Substitutions in a minibinder against a tail assembly chaperone

This site on the tail assembly chaperone poses a mixed chemical problem. Much of it is loop, with exposed backbone groups and charged side chains among small hydrophobic patches. A binder has to cover the nonpolar surface while replacing the hydrogen bonds that the polar groups would otherwise make with water. All structures and effects on binding described here are computed predictions, not measurements.

Target sequence: MSDDLFDGPGSADVINWEDLEKRLLLVQPLELKVGVPTKNYGPKDAIEANVHVLDGPEAGSVYRNGYVFPLVLQGQIKGNIGTGRFNLGRLGKGVPKPGQKPPWTLSEPTEDEKALARKYLASDKFQQNMAAPVAAATAPADDPWSNNSAEPPF

Starting binder, 69 residues: QYYYSPYYYLLNLYLNALRRELEAALAIAKKRFGAGSEEAKIVEAMLDAVEDQLSKHEDDQPVPAKERR

Predicted starting complex, target first:
């Protein structure tokens, strides 16, 4: 991770869920972000969250202040926004509606998965991940109209 | 390539706002009438329809923060 003064906001805006399929995730939802610009289809709401990867080749890594765009995932984690609590689950694909792709979803964790999460939360790695610098200030908070010149005036 | 389509921009802007309103309405319906109530189920059906439309382009990539200016 970079601490260079010229980098501006951090690089945790993009989570590639395909890379995380079947991984146990510990998600700390932080804030609803209204109207995040997207490349092809305009602004979308996302939940800003810390997403910790607890197994697989990236075990112990974290996406600090990453954006959660998948709508089913948002529904699963939105109740904990800003509470400091975590949602735990294994990332997988749910049952699709006709004509749609299978949605990303977190499964209910097993007792072994809960135990792994508790061990991670007590670990030095978790402390290191949460102590690392995060690009903080892009624009003021949740008001895209006052500080985000990239968006249309809607 | 298109940065965004004006029609999809307006549609997504509207649908995201409607989704937020329906989520608030659902919370109210569950509190007042119960999670299994007819009132809550009607709001859930509306929310499902809105989310179905939003999910069609769910894979779109965010504009990186450093490129949003």
């Amino acid at each position: 991770m970079s601490d260079d003064l010229f980098d501006g906001p951090g690089s945790a805006d993009v989570i590639n869920w395909e890379d995380l399929e079947k991984r146990l995730l510990l998600v700390q939802p932080l804030e609803l972000k209204v109207g995040v610009p997207t490349k092809n289809y305009g602004p979308k709401d996302a939940i800003e969250a810390n997403v910790h990867v607890l197994d697989g080749p990236e075990a112990g890594s974290v996406y600090r202040n990453g954006y959660v765009f998948p709508l089913v995932l948002q529904g699963q984690i939105k109740g904990n926004i800003g509470t400091g609590r975590f949602n735990l689950g294994r990332l997988g694909k749910g049952v699709p509606k006709p004509g749609q792709k299978p949605p990303w979803t977190l499964s209910e964790p097993t007792e072994d998965e809960k135990a792994l999460a508790r061990k991670y939360l007590a670990s030095d790695k978790f402390q290191q991940n949460m102590a690392a610098p995060v690009a903080a200030a892009t624009a003021p908070a949740d008001d895209p109209w006052s500080n985000n010149s990239a968006e249309p005036p809607f | 390539q298109y940065y965004y389509s004006p029609y999809y921009y307006l549609l997504n802007l509207y649908l995201n706002a409607l989704r937020r309103e329906l989520e608030a309405a659902l919370a109210i319906a569950k509190k007042r009438f119960g999670a299994g109530s007819e009132e809550a189920k009607i709001v859930e059906a509306m929310l499902d329809a809105v989310e179905d439309q939003l999910s069609k382009h769910e894979d779109d990539q965010p504009v990186p923060a450093k490129e949003r200016r």

The starting binder meets the site with two helices and the loops at its ends. Each step is compared with the parent, meaning the best design so far, and the parent stays the same unless substitutions are said to carry forward. Residues belong to the binder unless marked as the target's.

1. N to K at position 12, L to K at position 13 and D to E at position 60 have a negative predicted effect. In the parent, N12 hydrogen bonds to the backbone of target Y41, L13 rests against target P43, and D60 sits in a web of hydrogen bonds with the target's T38 to Y41 loop. The variant cannot be placed reliably. Glutamate may be too long for that loop, but the lysines could also be responsible.

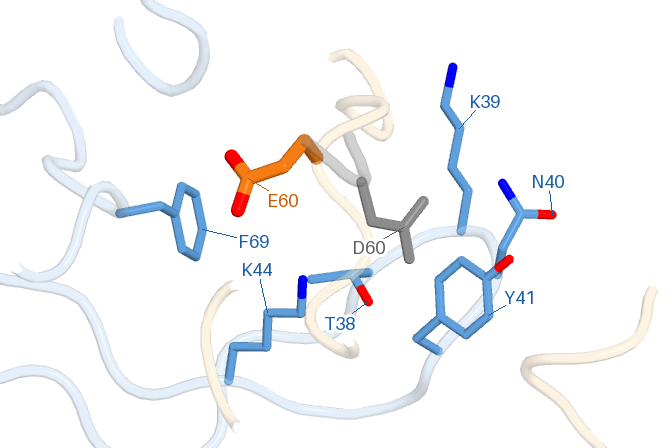
D to E at position 60 is overlaid on the parent's pose near target T38 to Y41, with the old side chain gray, the new one orange and target residues blue. Here and below, any dashes link polar atoms that lie close in one sampled model; the text goes by what most predictions agree on, which may be fewer bonds.

2. With E to A at position 51 and R to L at position 69, the predicted effect is negative. E51, in the second helix, lies against target L71, while the terminal R69 has no stable partner. Alanine may give up that packing, though the new binding mode is too uncertain to confirm it.

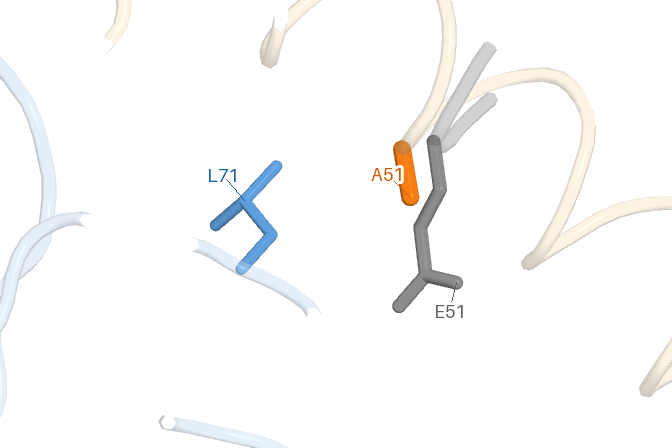
E to A at position 51 is shown beside target L71.

3. This step combines E to K at position 51, L to R at position 54 and V to I at position 63, and its predicted effect is negative. E51 and L54 both contact target L71, and V63 lies along target P37 to K39 with a backbone hydrogen bond to that proline. No dependable pose emerges. Positive charges beside a leucine patch and extra bulk against the loop are both plausible costs.

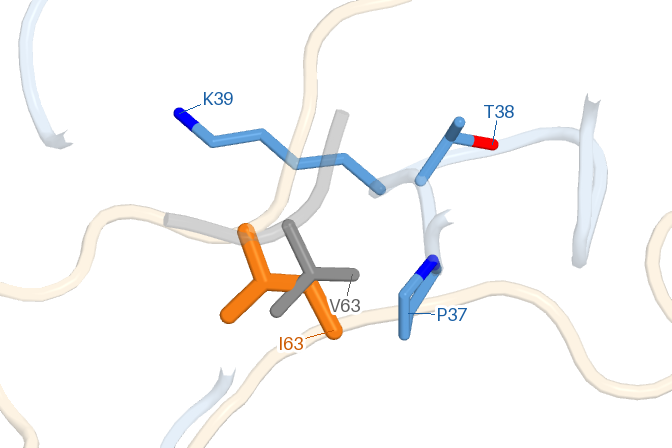
V to I at position 63 is shown with target P37, T38 and K39.

4. The predicted effect of Y to K at position 8 and D to Y at position 60 is negative. Both original residues contact target Y41, and the variant's placement is unresolved. Lysine lacks the ring of Y8, and tyrosine probably cannot accept the loop's hydrogen bonds as a compact carboxylate does.

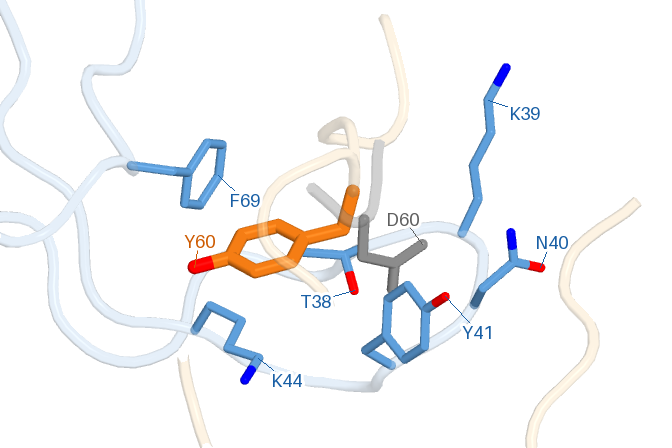
D to Y at position 60 appears among target T38 to Y41, K44 and F69.

5. P to Y at position 62 and R to L at position 69 are predicted to be about neutral. Y62 keeps the proline's contacts with target V14 and F69 and adds target V36 and Y67, while Y4 picks up target N40. Broader contact thus brings no clear benefit here. Position 69 remains unengaged, and its tolerance of leucine suggests that A51 is the liability in step 2.

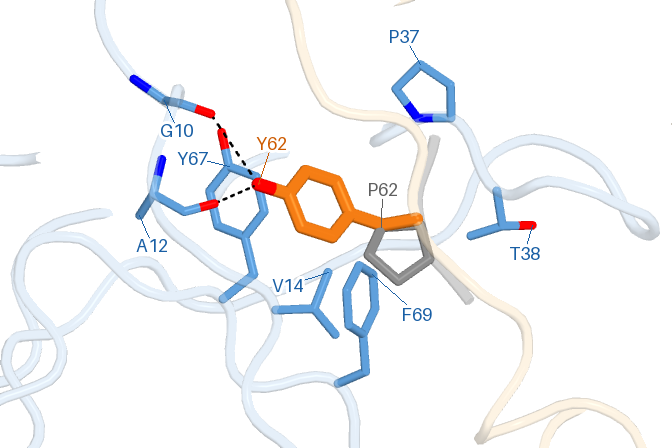
P to Y at position 62 is shown near target V14, P37, Y67 and F69.

6. E to D at position 51 and D to Q at position 60 give a negative predicted effect. The first shortens a side chain that touches target L71, and the second lengthens and neutralizes the group bonded to target T38 to Y41. Without a trustworthy structure, either remains a possible cause.

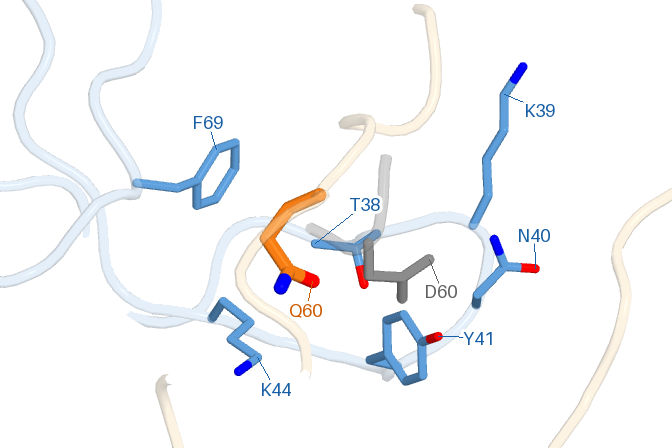
D to Q at position 60 is drawn with target T38 to Y41, K44 and F69.

7. For Y to S at position 2 and Y to F at position 3, the predicted effect is essentially neutral. Position 2 only grazes target K39 and N40 in either form. The backbone hydrogen bond from Y3 to target N40 fades to a light touch with F3, so that bond appears dispensable.

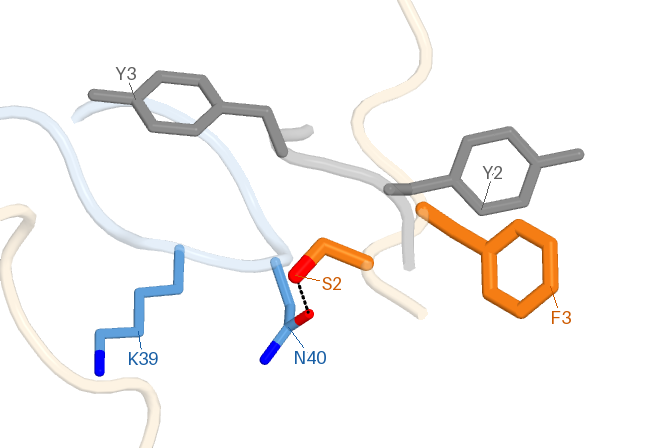
Y to S at position 2 and Y to F at position 3 appear near target K39 and N40, with the parent overlaid on the new pose.

8. E to D at position 23 and H to Y at position 57 have a strongly positive predicted effect. D23, in the first helix, keeps the salt bridge to target K78 and now also packs against it. Y57, in the second, keeps the histidine's contact with target Y41 and its backbone hydrogen bond to target K44. Elsewhere, N12 gains packing against target Y41, and E58 gains a backbone bond to target K44 and replaces E51 against target L71. A shorter acid and a larger ring may seat the helices better, but their contributions cannot be separated. Both carry forward.

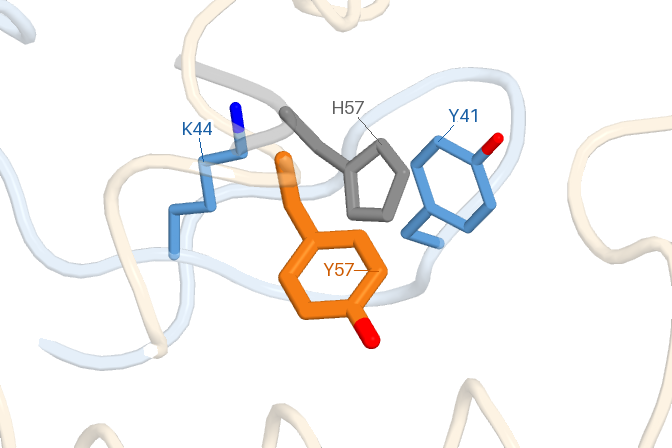
H to Y at position 57 is shown with target Y41 and K44.

9. Y to T at position 4 and A to Y at position 65 are negative in predicted effect. Locally both add contact: T4 stays against target N40 and bonds to its backbone, and Y65 settles on target D13, which alanine only brushes. However, R19 and D23 lose packing against target L71 and K78 respectively, and E58 loses its bond to target K44. These distant losses may outweigh the gains.

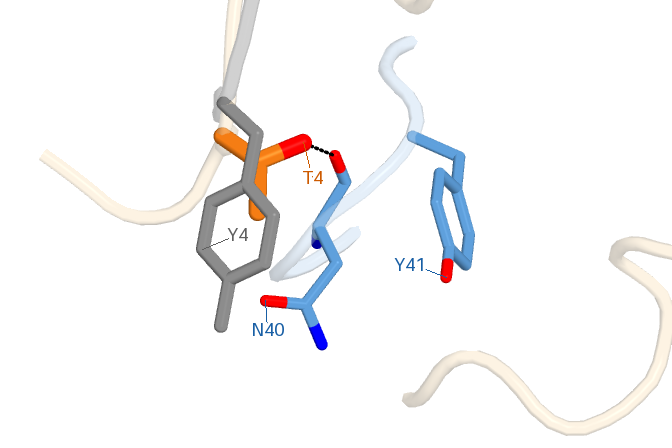
Y to T at position 4 appears beside target N40 and Y41.

10. With R to W at position 19 and E to I at position 51, the predicted effect is strongly negative. R19 lies on target L71 and hydrogen bonds to target Q74, a double role that a rigid indole may not reproduce. E51 hardly reaches the target in this parent, so position 19 is the likelier cause, though the variant has no reliable pose.

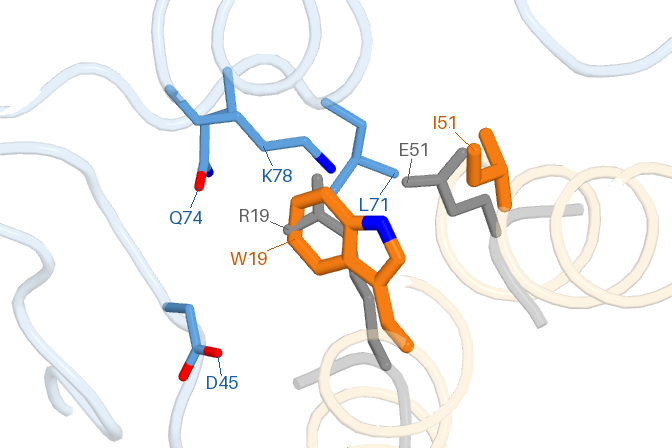
R to W at position 19 and E to I at position 51 are shown with target D45, L71, Q74 and K78.

11. Q to R at position 1, L to A at position 13 and D to N at position 59 produce a large negative predicted effect. Position 1 stays free, and position 13 still skims target P43. The clearest change is that neutral N59 loses the salt bridge to target K101. N16 and E58 also lose packing against target K44 and P70 respectively, so the charge pair may be only part of the explanation.

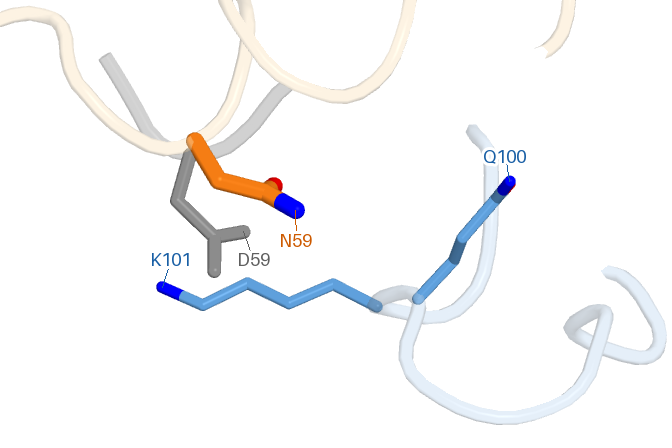
D to N at position 59 appears near target Q100 and K101, with the parent overlaid on the new pose.

12. The predicted effect of R to L at position 20 and D to R at position 60 is strongly negative. R20 covers target L32 and V34 and pairs with target D45, a salt bridge that leucine cannot make. R60 brings a long cation to a loop that donates hydrogen bonds to aspartate. Either mismatch could explain why no well-defined complex is predicted.

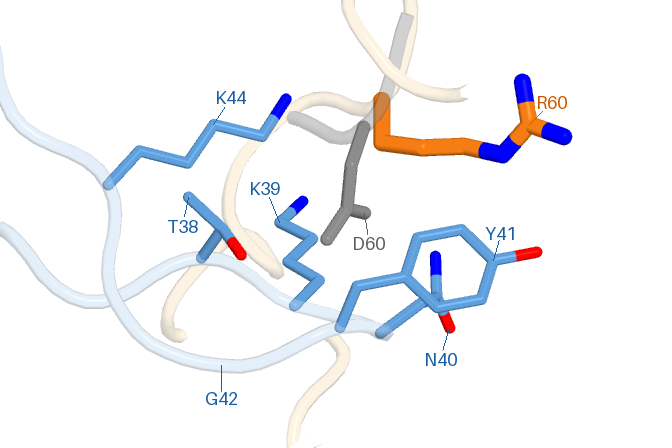
D to R at position 60 is overlaid on the parent's pose near target T38 to G42 and K44.

13. This step makes D to V at position 60 and R to K at position 69, with a strongly negative predicted effect. V60 touches target T38, K44 and F69 but makes none of the aspartate's hydrogen bonds. Y8 and N12 lose interactions with target Y41, and new bonds from N12 to target K44 and S55 to target Q100 do not compensate. Since position 69 stays unengaged, the loss of D60 is the probable cause.

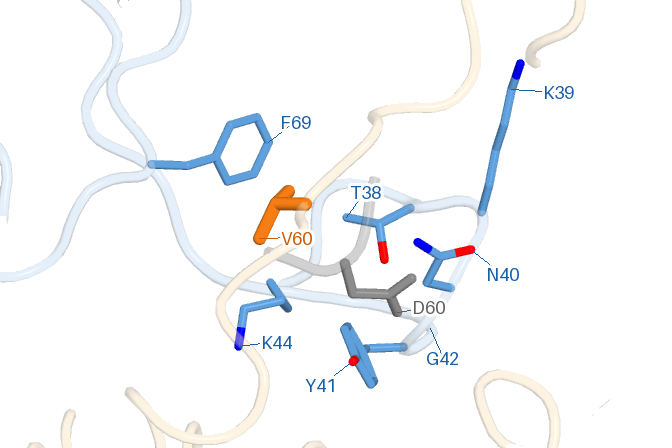
D to V at position 60 is shown among target T38 to G42, K44 and F69.

14. Q to M at position 1 and S to N at position 5 give a positive predicted effect. Neither position holds a lasting target contact before or after, so direct contacts do not explain it. The benefit may be indirect: Y4 gains packing against target T38 and Y41 and a bond to that threonine's backbone, although N12 loses its hold on target Y41. Both substitutions carry forward.

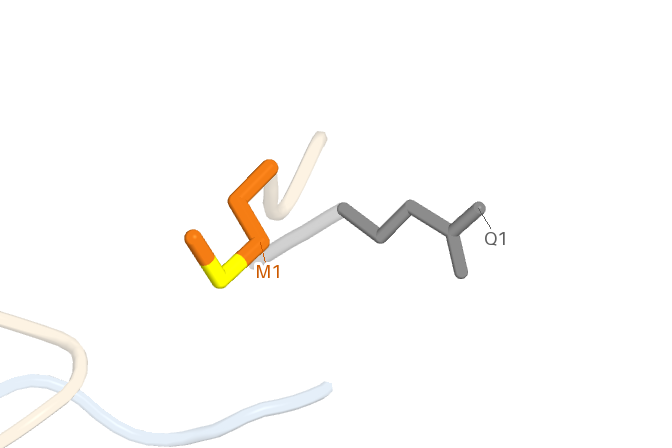
Q to M at position 1 is shown with no target residue close enough to draw.

15. For Y to D at position 57, Q to Y at position 61 and P to M at position 62, the predicted effect is strongly negative. In the parent, Y57 meets target Y41, Q61 pairs backbones with target K39, and P62 rests on target F69. The variant's position is uncertain. Losing an aromatic contact and loosening a proline-stiffened loop may both contribute.

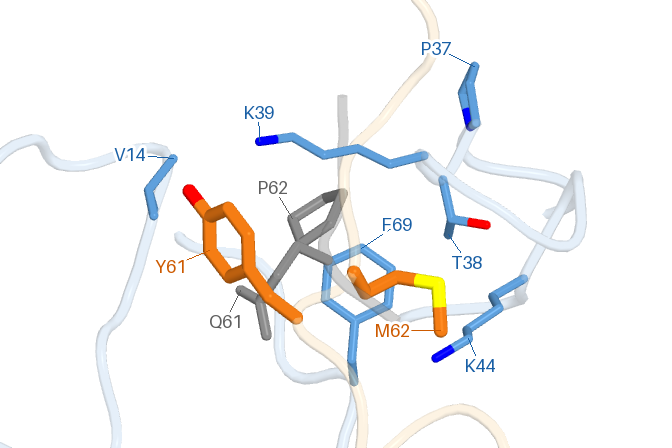
Q to Y at position 61 and P to M at position 62 are overlaid on the parent's pose near target V14, P37 to K39 and F69.

16. With Y to H at position 3, N to I at position 12 and D to S at position 48, the predicted effect is positive. Position 3 stays peripheral. I12 packs against target Y41 and G42 where asparagine makes only glancing contact, and S48 turns a faint touch on target K97 into a hydrogen bond. Y9 gains a backbone bond to target Y41, while N16 loses its bond to the backbone of target D45. Nonpolar cover for the target's tyrosine is a plausible benefit, but it is not isolated. All three carry forward.

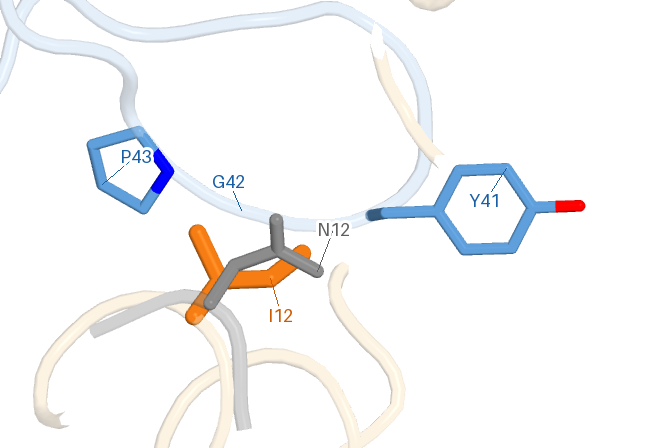
N to I at position 12 appears with target Y41, G42 and P43.

17. R to K at position 20 and P to A at position 62 have a strongly negative predicted effect. Lysine keeps the charge but may not match arginine's fit across target L32, V34 and D45, and alanine offers less surface to target F69. The new contacts cannot be established. Step 5 shows that proline is replaceable by a larger residue, which leaves a smaller one in question.

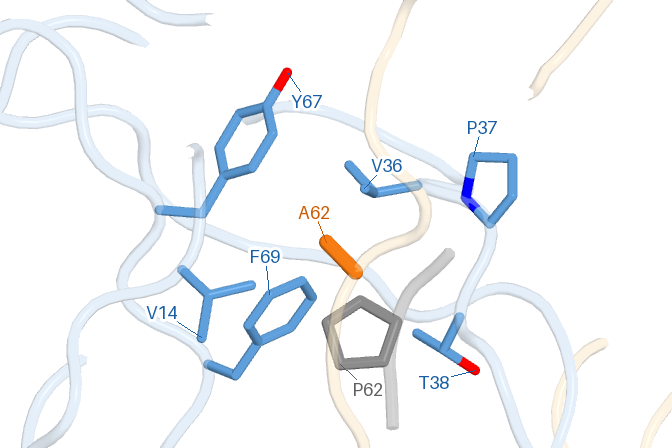
P to A at position 62 is shown near target V14, V36, Y67 and F69.

18. A large negative predicted effect follows Y to M at position 8, E to R at position 58 and Q to M at position 61. Y8 contacts target Y41, Q61 lies along target K39, and E58 hydrogen bonds to the backbone of target L71. Arginine is unlikely to replace that acceptor, but three substitutions and an unresolved pose leave the cause open.

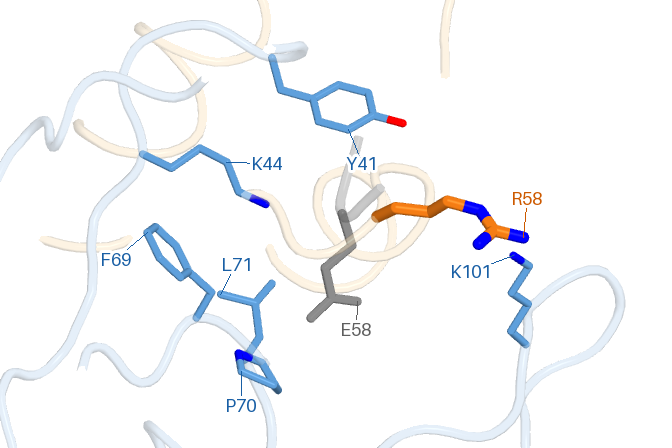
E to R at position 58 is drawn with target K44, F69, P70, L71 and K101.

19. The predicted effect of Y to L at position 57 and R to A at position 68 is strongly negative. Leucine removes the ring facing target Y41, and alanine removes a side chain that pairs with target D13 and lies over target V36 and P37. The variant cannot be positioned with confidence, and either loss could matter.

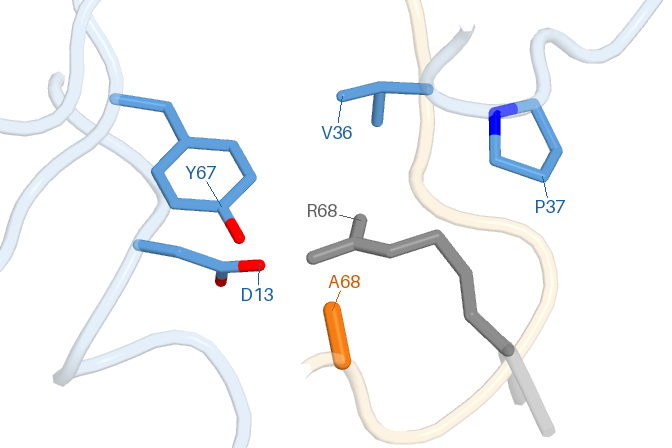
R to A at position 68 is overlaid on the parent's pose near target D13, V36, P37 and Y67.

The best design comes from step 16 and differs from the start by M1, H3, N5, I12, D23, S48 and Y57. Its interface is confidently modelled, and its predicted binding is far better than that of the starting binder.

Final sequence: MYHYNPYYYLLILYLNALRRELDAALAIAKKRFGAGSEEAKIVEAMLSAVEDQLSKYEDDQPVPAKERR

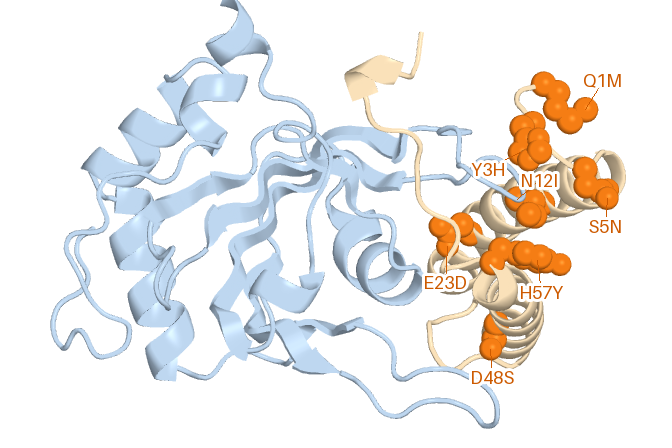
The final complex shows the target in pale blue and the binder in pale orange, with side chains that differ from the start as orange spheres.

The predictions favor a binder that surrounds the target's P37 to P43 loop. A short carboxylate at position 60 accepts the loop's hydrogen bonds, Q61 and V63 pair with its backbone, and Y4, Y8, I12 and Y57 give target Y41 aromatic and aliphatic cover. Around this centre, they favor complementary charges: R20 with target D45, D23 with target K78, D52 with target K97, R68 with target D13, and an acid at position 59 near target K101. R19 and E58 combine hydrogen bonding with packing against target L71.

The predictions argue against replacing D60, since every variant with E, Q, Y, R or V there fares worse, though always alongside other substitutions. With the same caveat, they disfavor removing the rings at positions 8 and 57 or the arginines at positions 19, 20 and 68. Positions 2 and 3 appear tolerant. Keeping a charge or adding local contact does not ensure a good predicted outcome, so each substitution is best judged across the whole interface.